Notes on a Nanobody Against Subtilisin BPN'

The surface covered by this binder is a mixed one, built from strands, connecting loops and part of a helix. Lysines lie close to acidic side chains there, with greasy and aromatic residues between them. The target is subtilisin BPN', a bacterial serine protease, and the chain modelled is an 80-residue stretch. The binder is a nanobody, a single antibody domain that makes contact mostly through three loops, CDR1, CDR2 and CDR3. Everything below, shapes and outcomes alike, was computed from predicted structures and their interfaces; nothing was measured.

Target sequence: MGGKSNGEKKYIVGFKQGFKSCAKKEDVISEKGGKLQKCFKYVDAASATLNEKAVEELKKDPSVAYVEEDKLYRALSATS
Starting binder sequence: EVQLQASGGGLVQAGGSLRLSCAASGSPYDFYYVAWYRQSPGKERELVAKSRDGSSNYADSVKGRFTISNDAAKNTVDLQMNSLKPEDTAVYYCNAVFIAVGRPGFREIDVWGQGTQVTVSS

Predicted structure:
């Protein structure tokens, strides 16, 4: 059970233009072993939790335009 | 240009409830990250609640009493505040990150709203 903290990270998965269906976005992501977190309405993209293998598989999918790690960070107010 | 407007503040007695709203205006953008902060006189601004990817986190002082939620029809993110205490008196601010088309990929747009005063009388 080791390595969980390094196995999955947050990504933005961008799809080809016009790829709007959240059901289809979820199918593509989960088929490659990822977990959809948020389907964006106004951008052909979704937020997902992916391990490295899922990232590489998604990059090969013809419906996927990009897979970019999301490094957005929000600390609690005590340290911000 | 996207703008945020926080509303719903006011005067309420201890034990009461208020619902704050953070409304986005301008071109439509997807909310990605939303946070509510508050600031009392003489104190640092503190995080109250945040939501990202359907996960919500709360400061210990408000956990169980405050709930962050989305209203997609109104394009708002709301903070329901129950069981209010005088210690909750503060100016409340919303902050959001929106996702937009980038070059390449995507870009994140970080926006702050104006504050709304919440006053809880004992």
């Amino acid at each position: 059970m080791g390595g969980k903290s390094n196995g999955e990270k947050k990504y933005i998965v961008g799809f080809k233009q016009g790829f709007k269906s959240c059901a289809k976005k979820e199918d593509v992501i989960s088929e490659k072993g990822g977990k959809l977190q948020k389907c964006f309405k106004y951008v052909d993209a979704a937020s997902a939790t992916l391990n490295e293998k899922a990232v590489e598989e998604l990059k090969k999918d013809p419906s996927v335009a990009y897979v970019e790690e999301d490094k957005l960070y929000r600390a609690l107010s005590a340290t911000s | 240009e996207v703008q945020l407007q926080a509303s719903g503040g006011g005067l309420v007695q201890a034990g009461g409830s208020l619902r704050l709203s953070c409304a986005a205006s301008g071109s439509p953008y997807d909310f990605y990250y939303v946070a509510w902060y508050r600031q009392s006189p003489g104190k640092e601004r503190e995080l109250v609640a945040k939501s990202r990817d359907g996960s919500s986190n709360y400061a210990d002082s408000v956990k169980g009493r405050f709930t962050i939620s989305n209203d997609a029809a109104k394009n708002t993110v709301d903070l329901q505040m129950n069981s209010l205490k005088p210690e909750d008196t503060a100016v409340y601010y919303c902050n959001a990150v929106f996702i937009a088309v980038g070059r390449p990929g995507f870009r994140e747009i970080d926006v702050w709203g104006q504050g709304t005063q919440v006053t809880v009388s004992s």

Residues are numbered sequentially along each chain. In the starting model, binder D30 in CDR1 hydrogen-bonded to the backbone of target K41, Y42 and V43. Binder Y32 reached target F40, L72 and D70, while D53 in CDR2 formed a salt bridge with target K10. In CDR3, binder V97 lay on target L72, I99 on F40, V101 on V43, and F106 on I12 and E68. Each trial altered the parent, meaning the best design so far, and the starting design was the first parent.

Trial 1 made the replacements Y29S, K50L and D53S. Predicted effect on target engagement: strongly reduced relative to the parent, which was kept. Y29 had only grazed target Y42, but K50 had hydrogen-bonded to the backbone of R74, and D53 had paired with K10 and hydrogen-bonded to S47. Leucine cannot make a side-chain hydrogen bond and serine carries no charge, so lost polar contacts may have contributed. The model settled on no reliable placement, so the new contacts are unknown.

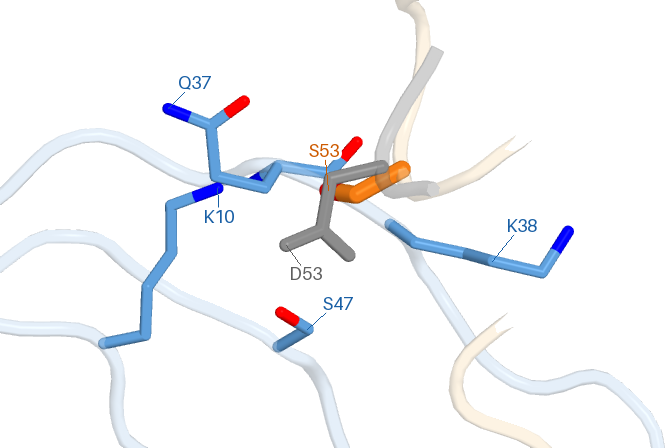
Close-up of D53S laid onto the earlier design's pose, with the old side chain in gray, the new one in orange, and target K10, Q37, K38 and S47 in blue. Throughout, dashed lines are the polar contacts of just the one model drawn; the description keeps to bonds found in a majority of the models.

Trial 2 made the replacements P28D, Y32H and F106Y. With all three, binding to the target probably improved, and they were carried into a new parent. D28 still rested on target Y42. H32 gave up contacts with I12 and S47 but kept F40, L72 and a hydrogen bond to D70. Y106 kept I12 and E68, added Y66 and K71, and its side chain hydrogen-bonded to the backbone of E69 and K71. The likeliest help, by inference, was tyrosine's hydroxyl, which adds polar contacts while the ring is kept. Still, the three changes came together, and the salt bridge between binder D110 and target R74 was lost.

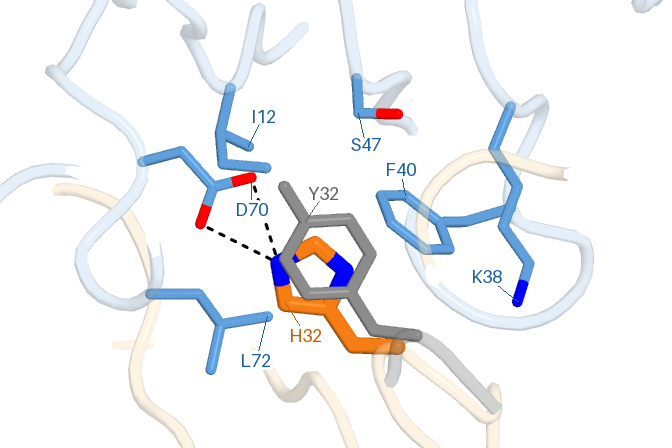
Close-up of Y32H with target I12, K38, F40, S47, D70 and L72.

Trial 3 made the replacements Y33R, Y106N and E108V. They were predicted to render the binder far less sticky toward the target, and the parent stayed. Y33 had lain on target L72, Y106 had held the cluster from I12 to K71, and E108 had touched K71 while sitting near the like charge of D70. Asparagine has no aromatic ring, which may have cost the contacts around I12 and Y66. No dependable pose emerged to show what replaced them.

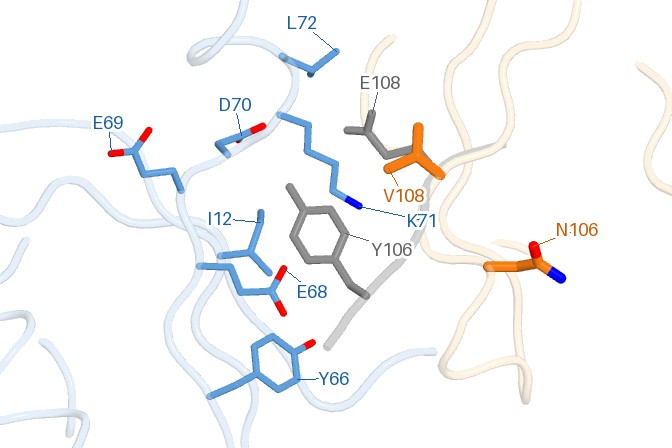
Close-up of Y106N and E108V laid onto the earlier design's pose, with target I12, Y66, E68, E69, D70, K71 and L72.

Trial 4 made the replacements Y29L, R52I and V101A. The variant likely ranked far below the parent as a binder, and nothing was carried forward. In the parent, R52 in CDR2 hydrogen-bonded to target Y73 and lay against it, while V101 in CDR3 covered V43. Alanine is smaller than valine, so weaker cover over V43 is one possible cause. With the variant's placement uncertain, the trial could not separate the three changes.

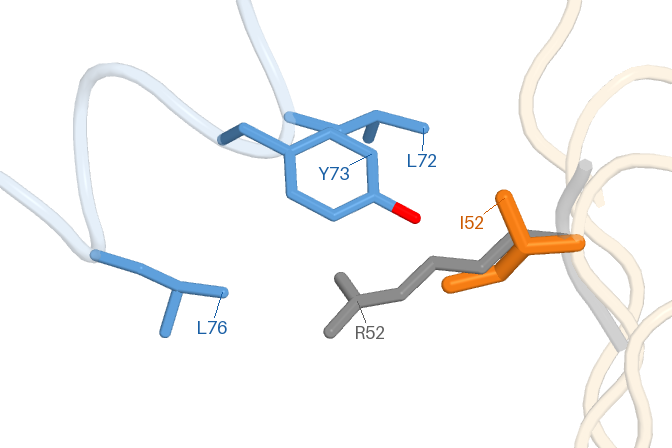
Close-up of R52I laid onto the earlier design's pose, with target L72, Y73 and L76.

Trial 5 made the replacements H32Y, R52Y and Y106M. By prediction, this was a far worse binder, and the parent remained. H32 had touched F40 and L72 and hydrogen-bonded to D70; R52 had engaged Y73. Methionine at 106 is greasy but lacks both the ring and the hydroxyl of tyrosine, a plausible source of loss beside E69 and K71. The interface could not be placed with confidence, so this remains an inference.

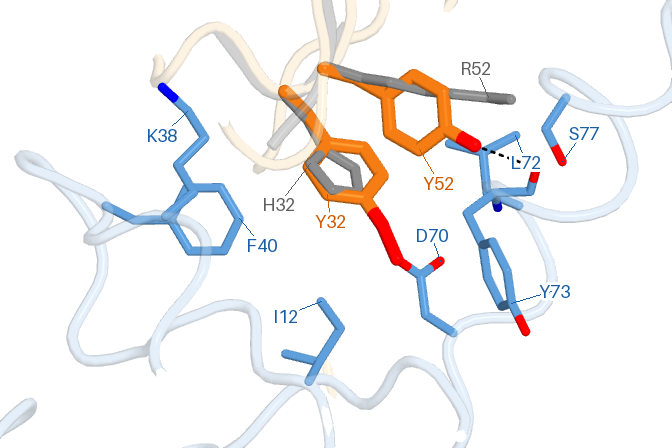
Close-up of H32Y and R52Y with target I12, K38, F40, D70, L72, Y73 and S77.

Trial 6 made the replacements Y29F, H32R and E108G. Had they been adopted, the target would, by prediction, have been held far more weakly, so the parent stood. Arginine at 32 would bring a positive charge toward target D70, which on charge alone looks attractive. Glycine at 108, however, has no side chain to keep E108's contact with K71, and that may have mattered. No trustworthy pose was available to test either idea.

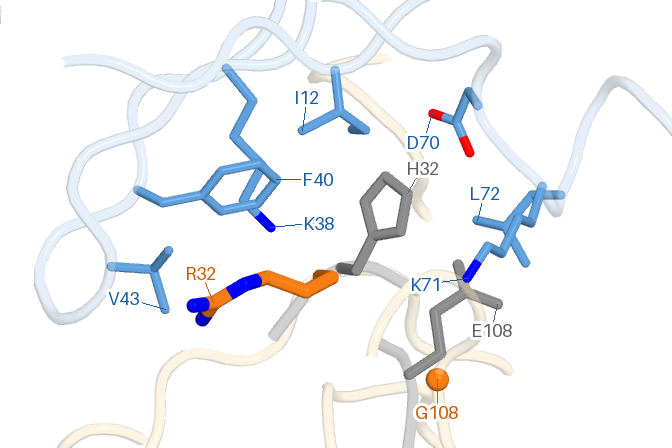
Close-up of H32R and E108G laid onto the earlier design's pose, with target I12, K38, F40, V43, D70, K71 and L72.

Trial 7 made the replacements D28E, D30S and I99Y. Predicted effect on target engagement: much reduced relative to the parent, which was retained. D30 had touched F40, K41 and Y42 and hydrogen-bonded to the backbone of K41, Y42 and V43. Serine is shorter and uncharged, so it probably served that loop less well. I99 had covered I12 and F40, and D28 had rested on Y42; the unsettled model did not show how their replacements sat.

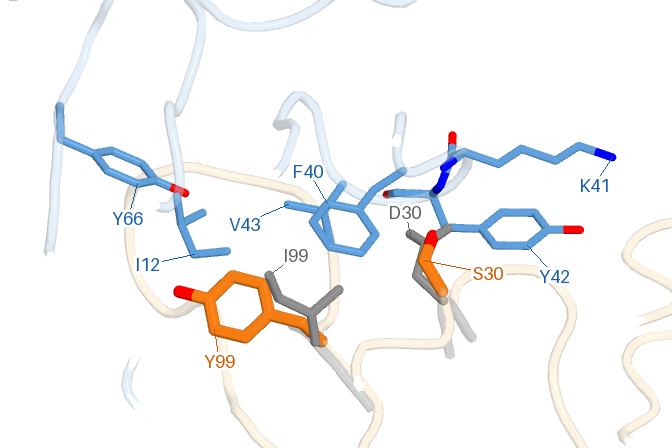
Close-up of D30S and I99Y laid onto the earlier design's pose, with target I12, F40, K41, Y42, V43 and Y66.

Trial 8 made the replacements H32Y, Y106F and I109L. Binding to the target probably deteriorated, and by a large margin, so none was kept. Here the contacts could be read. Y32 still touched F40 and L72 and still hydrogen-bonded to D70, while position 109 had no steady target contact before or after. F106 kept I12, Y66 and E68 but lost K71 and the hydrogen bonds to E69 and K71. Phenylalanine has no hydroxyl, which accounts for the missing side-chain bonds and may explain part of the drop. A new salt bridge between binder R52 and target D70 did not offset it.

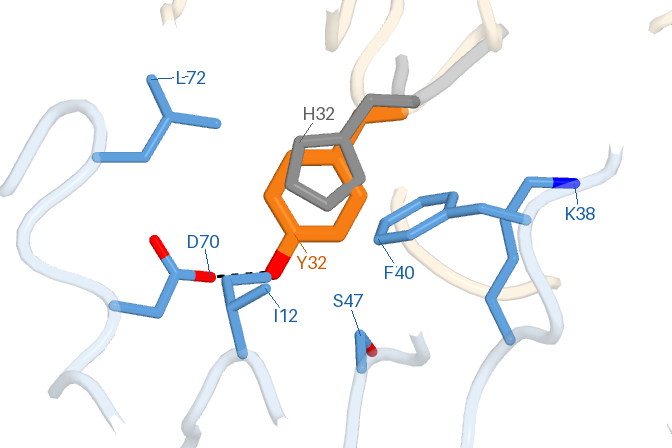
Close-up of H32Y with target I12, K38, F40, S47, D70 and L72.

Trial 9 made the replacements Y29I, D53S and V101L. The variant was expected to be far less sticky toward the target, and the parent continued. In this parent D53 touched Q37 and Y73 and hydrogen-bonded to S47 and Y73, although it also sat near the like charge of D70. Serine would ease that repulsion, yet it is smaller, and lost reach may have outweighed the relief. V101 had covered V43. The variant's own contacts were not reliably modelled.

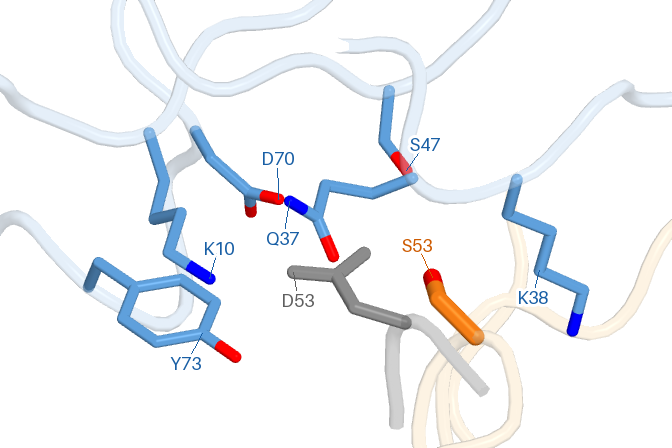
Close-up of D53S laid onto the earlier design's pose, with target K10, Q37, K38, S47, D70 and Y73.

Trial 10 made the replacements F31H, Y33W and D53E. This binder likely ranked far below the parent, which was not changed. F31 had hydrogen-bonded to target K38 through its own backbone, Y33 had lain on L72, and D53 had held S47 and Y73. Glutamate keeps the negative charge but is longer, so size may be the difficulty at 53. The pose was too uncertain to confirm it or to clear the other two changes.

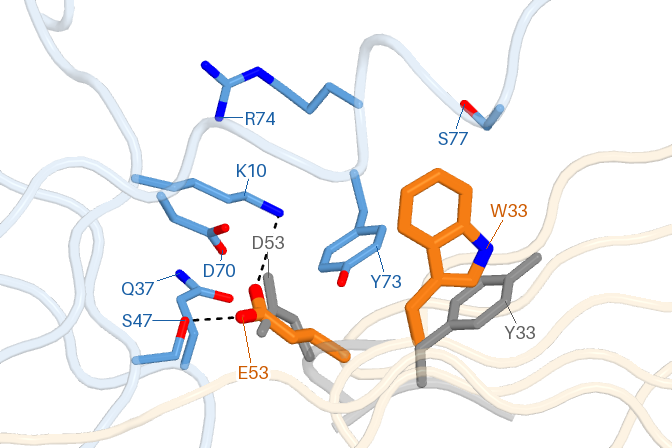
Close-up of D53E and Y33W with target K10, Q37, S47, D70, Y73, R74 and S77.

Trial 11 made the replacements Y29N, D30S and G105E. The prediction was a far worse binder, and the parent held its place. Y29 only grazed Y42, and G105 in CDR3 only grazed Y66 and E68. Glutamate at 105 would place a negative charge near target E68, so repulsion is a reasonable suspicion. D30S also removed the aspartate facing the K41 to V43 backbone, and without a firm pose the effects could not be separated.

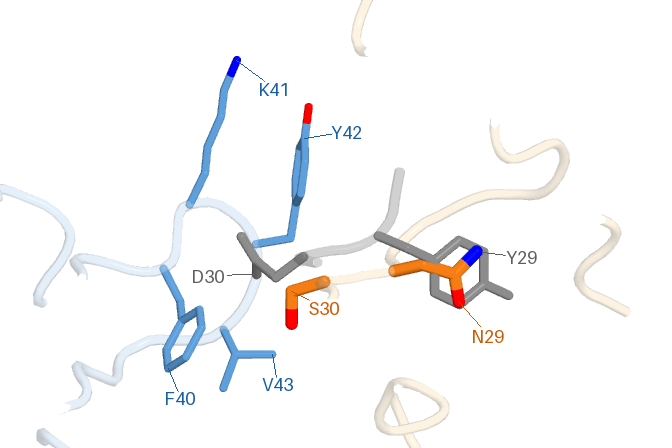
Close-up of D30S and Y29N laid onto the earlier design's pose, with target F40, K41, Y42 and V43.

Trial 12 made the replacements D30K, R52K and V97L. If adopted, they were predicted to leave the target held far more weakly, and they were dropped. Lysine at 30 would put a positive charge beside target K41, where the parent had a negative one, and that reversal is the simplest suspect. R52 had engaged Y73 and V97 had covered L72. What became of those contacts was not resolved.

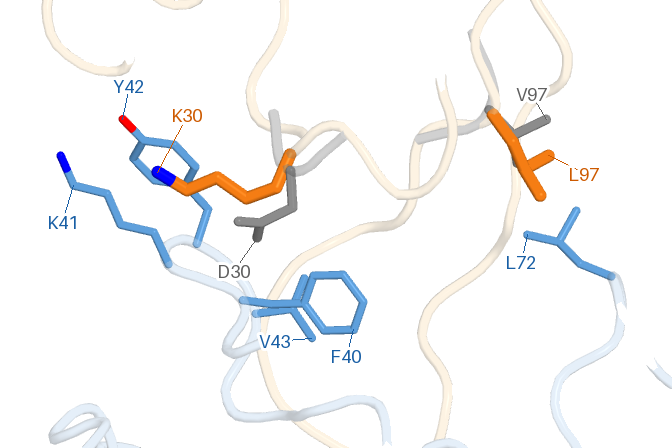
Close-up of D30K and V97L laid onto the earlier design's pose, with target F40, K41, Y42, V43 and L72.

Trial 13 made the replacements D30N, R52N and V97I. Predicted effect on target engagement: far below the parent's, so the parent stayed. Asparagine is almost the same size as aspartate but has no charge, which hints that the charge at 30, and not only its size, suits the neighborhood of K41. The changes at 52 and 97 may share the blame, since the model gave no firm arrangement.

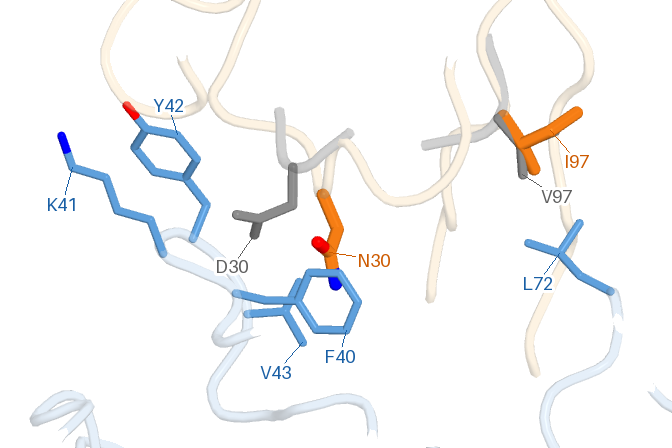
Close-up of D30N and V97I laid onto the earlier design's pose, with target F40, K41, Y42, V43 and L72.

Trial 14 made the replacements D28I, I99F and Y106F. Binding to the target probably deteriorated sharply, and the parent was kept. Phenylalanine at 106 again lacked the hydroxyl that had served E69 and K71, a likely contributor. D28 had rested on Y42 and I99 on I12 and F40, but the variant's placement was too doubtful to show their fate.

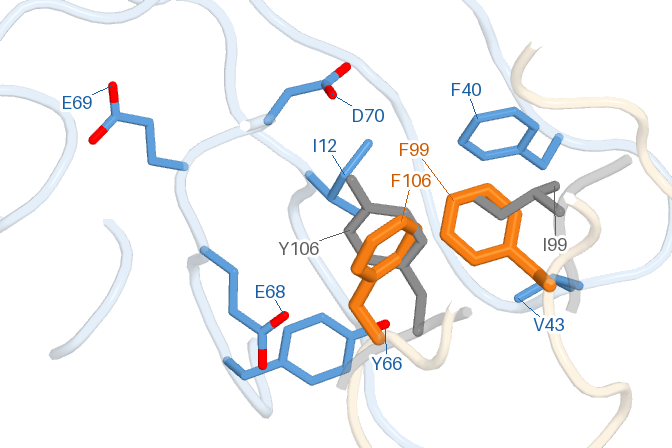
Close-up of Y106F and I99F with target I12, F40, V43, Y66, E68, E69 and D70.

Trial 15 made the replacements Y29L, R52I and S55I. They were predicted to make the binder stickier toward the target, and all three were carried into a new parent. L29 grazed Y42 much as tyrosine had. I52 gave up the hydrogen bond to Y73 but lay against both L72 and Y73, and I55 lightly touched K10 and Q37. A nonpolar side chain at 52 plausibly suits L72. Y29L and R52I had also appeared in trial 4, beside V101A. Either the loss of V101 hurt there or S55I helped here; the two trials cannot say which.

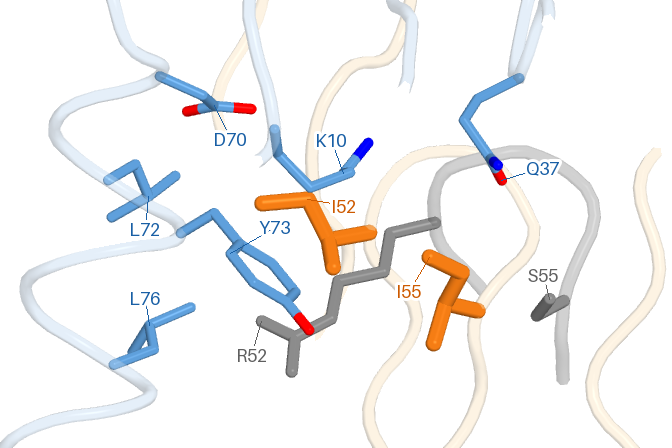
Close-up of R52I and S55I with target K10, Q37, D70, L72, Y73 and L76.

Trial 16 made the replacements S56P, A100F and P104R. The variant likely ranked far below the parent, which was left unchanged. Position 56 had no steady target contact before or after, F100 lost a slight touch on V43, and R104 grazed Y66 as well as E68. These small shifts do not explain so large a predicted drop.

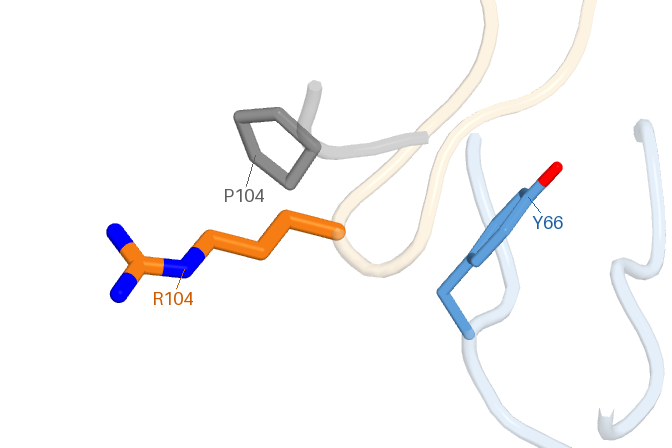
Close-up of P104R with target Y66.

The best design was therefore the parent from trial 15, carrying P28D, Y29L, Y32H, R52I, S55I and F106Y. It was predicted to be far better than the starting design, with moderate confidence in its interface.

Final binder sequence: EVQLQASGGGLVQAGGSLRLSCAASGSDLDFHYVAWYRQSPGKERELVAKSIDGISNYADSVKGRFTISNDAAKNTVDLQMNSLKPEDTAVYYCNAVFIAVGRPGYREIDVWGQGTQVTVSS

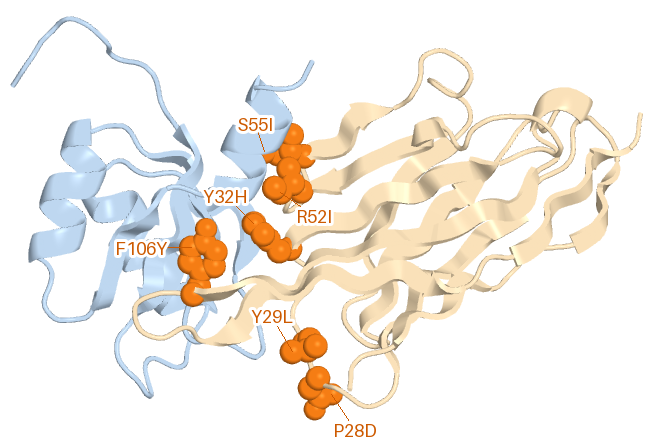
The whole final complex, with the target in pale blue, the binder in pale orange, and the side chains that differ from the start as orange spheres.

What does this target want from a binder? The predictions favor aspartate at binder position 30, facing the backbone of target K41, Y42 and V43; serine, lysine and asparagine all appeared in much weaker variants. They favor tyrosine at 106, whose ring meets I12 and Y66 while its hydroxyl allows hydrogen bonds near E69 and K71. Asparagine, methionine and phenylalanine each lack part of that combination. Aspartate at 53, close to S47, also looks worth keeping, since neither serine nor the longer glutamate fared well.

Around these polar anchors, the predictions favor modest greasy side chains: V97 on L72, I99 on I12 and F40, V101 on V43, and, in the right company, I52 on L72 and Y73. Y33 on L72 and L76, and H32 between F40 and D70, belong to the best design too. The things to avoid are removing the negative charge at 30, stripping the ring or hydroxyl from 106, and adding negative charge near E68. All of this keeps its doubt, because every trial changed three positions at once and no single replacement was tested alone.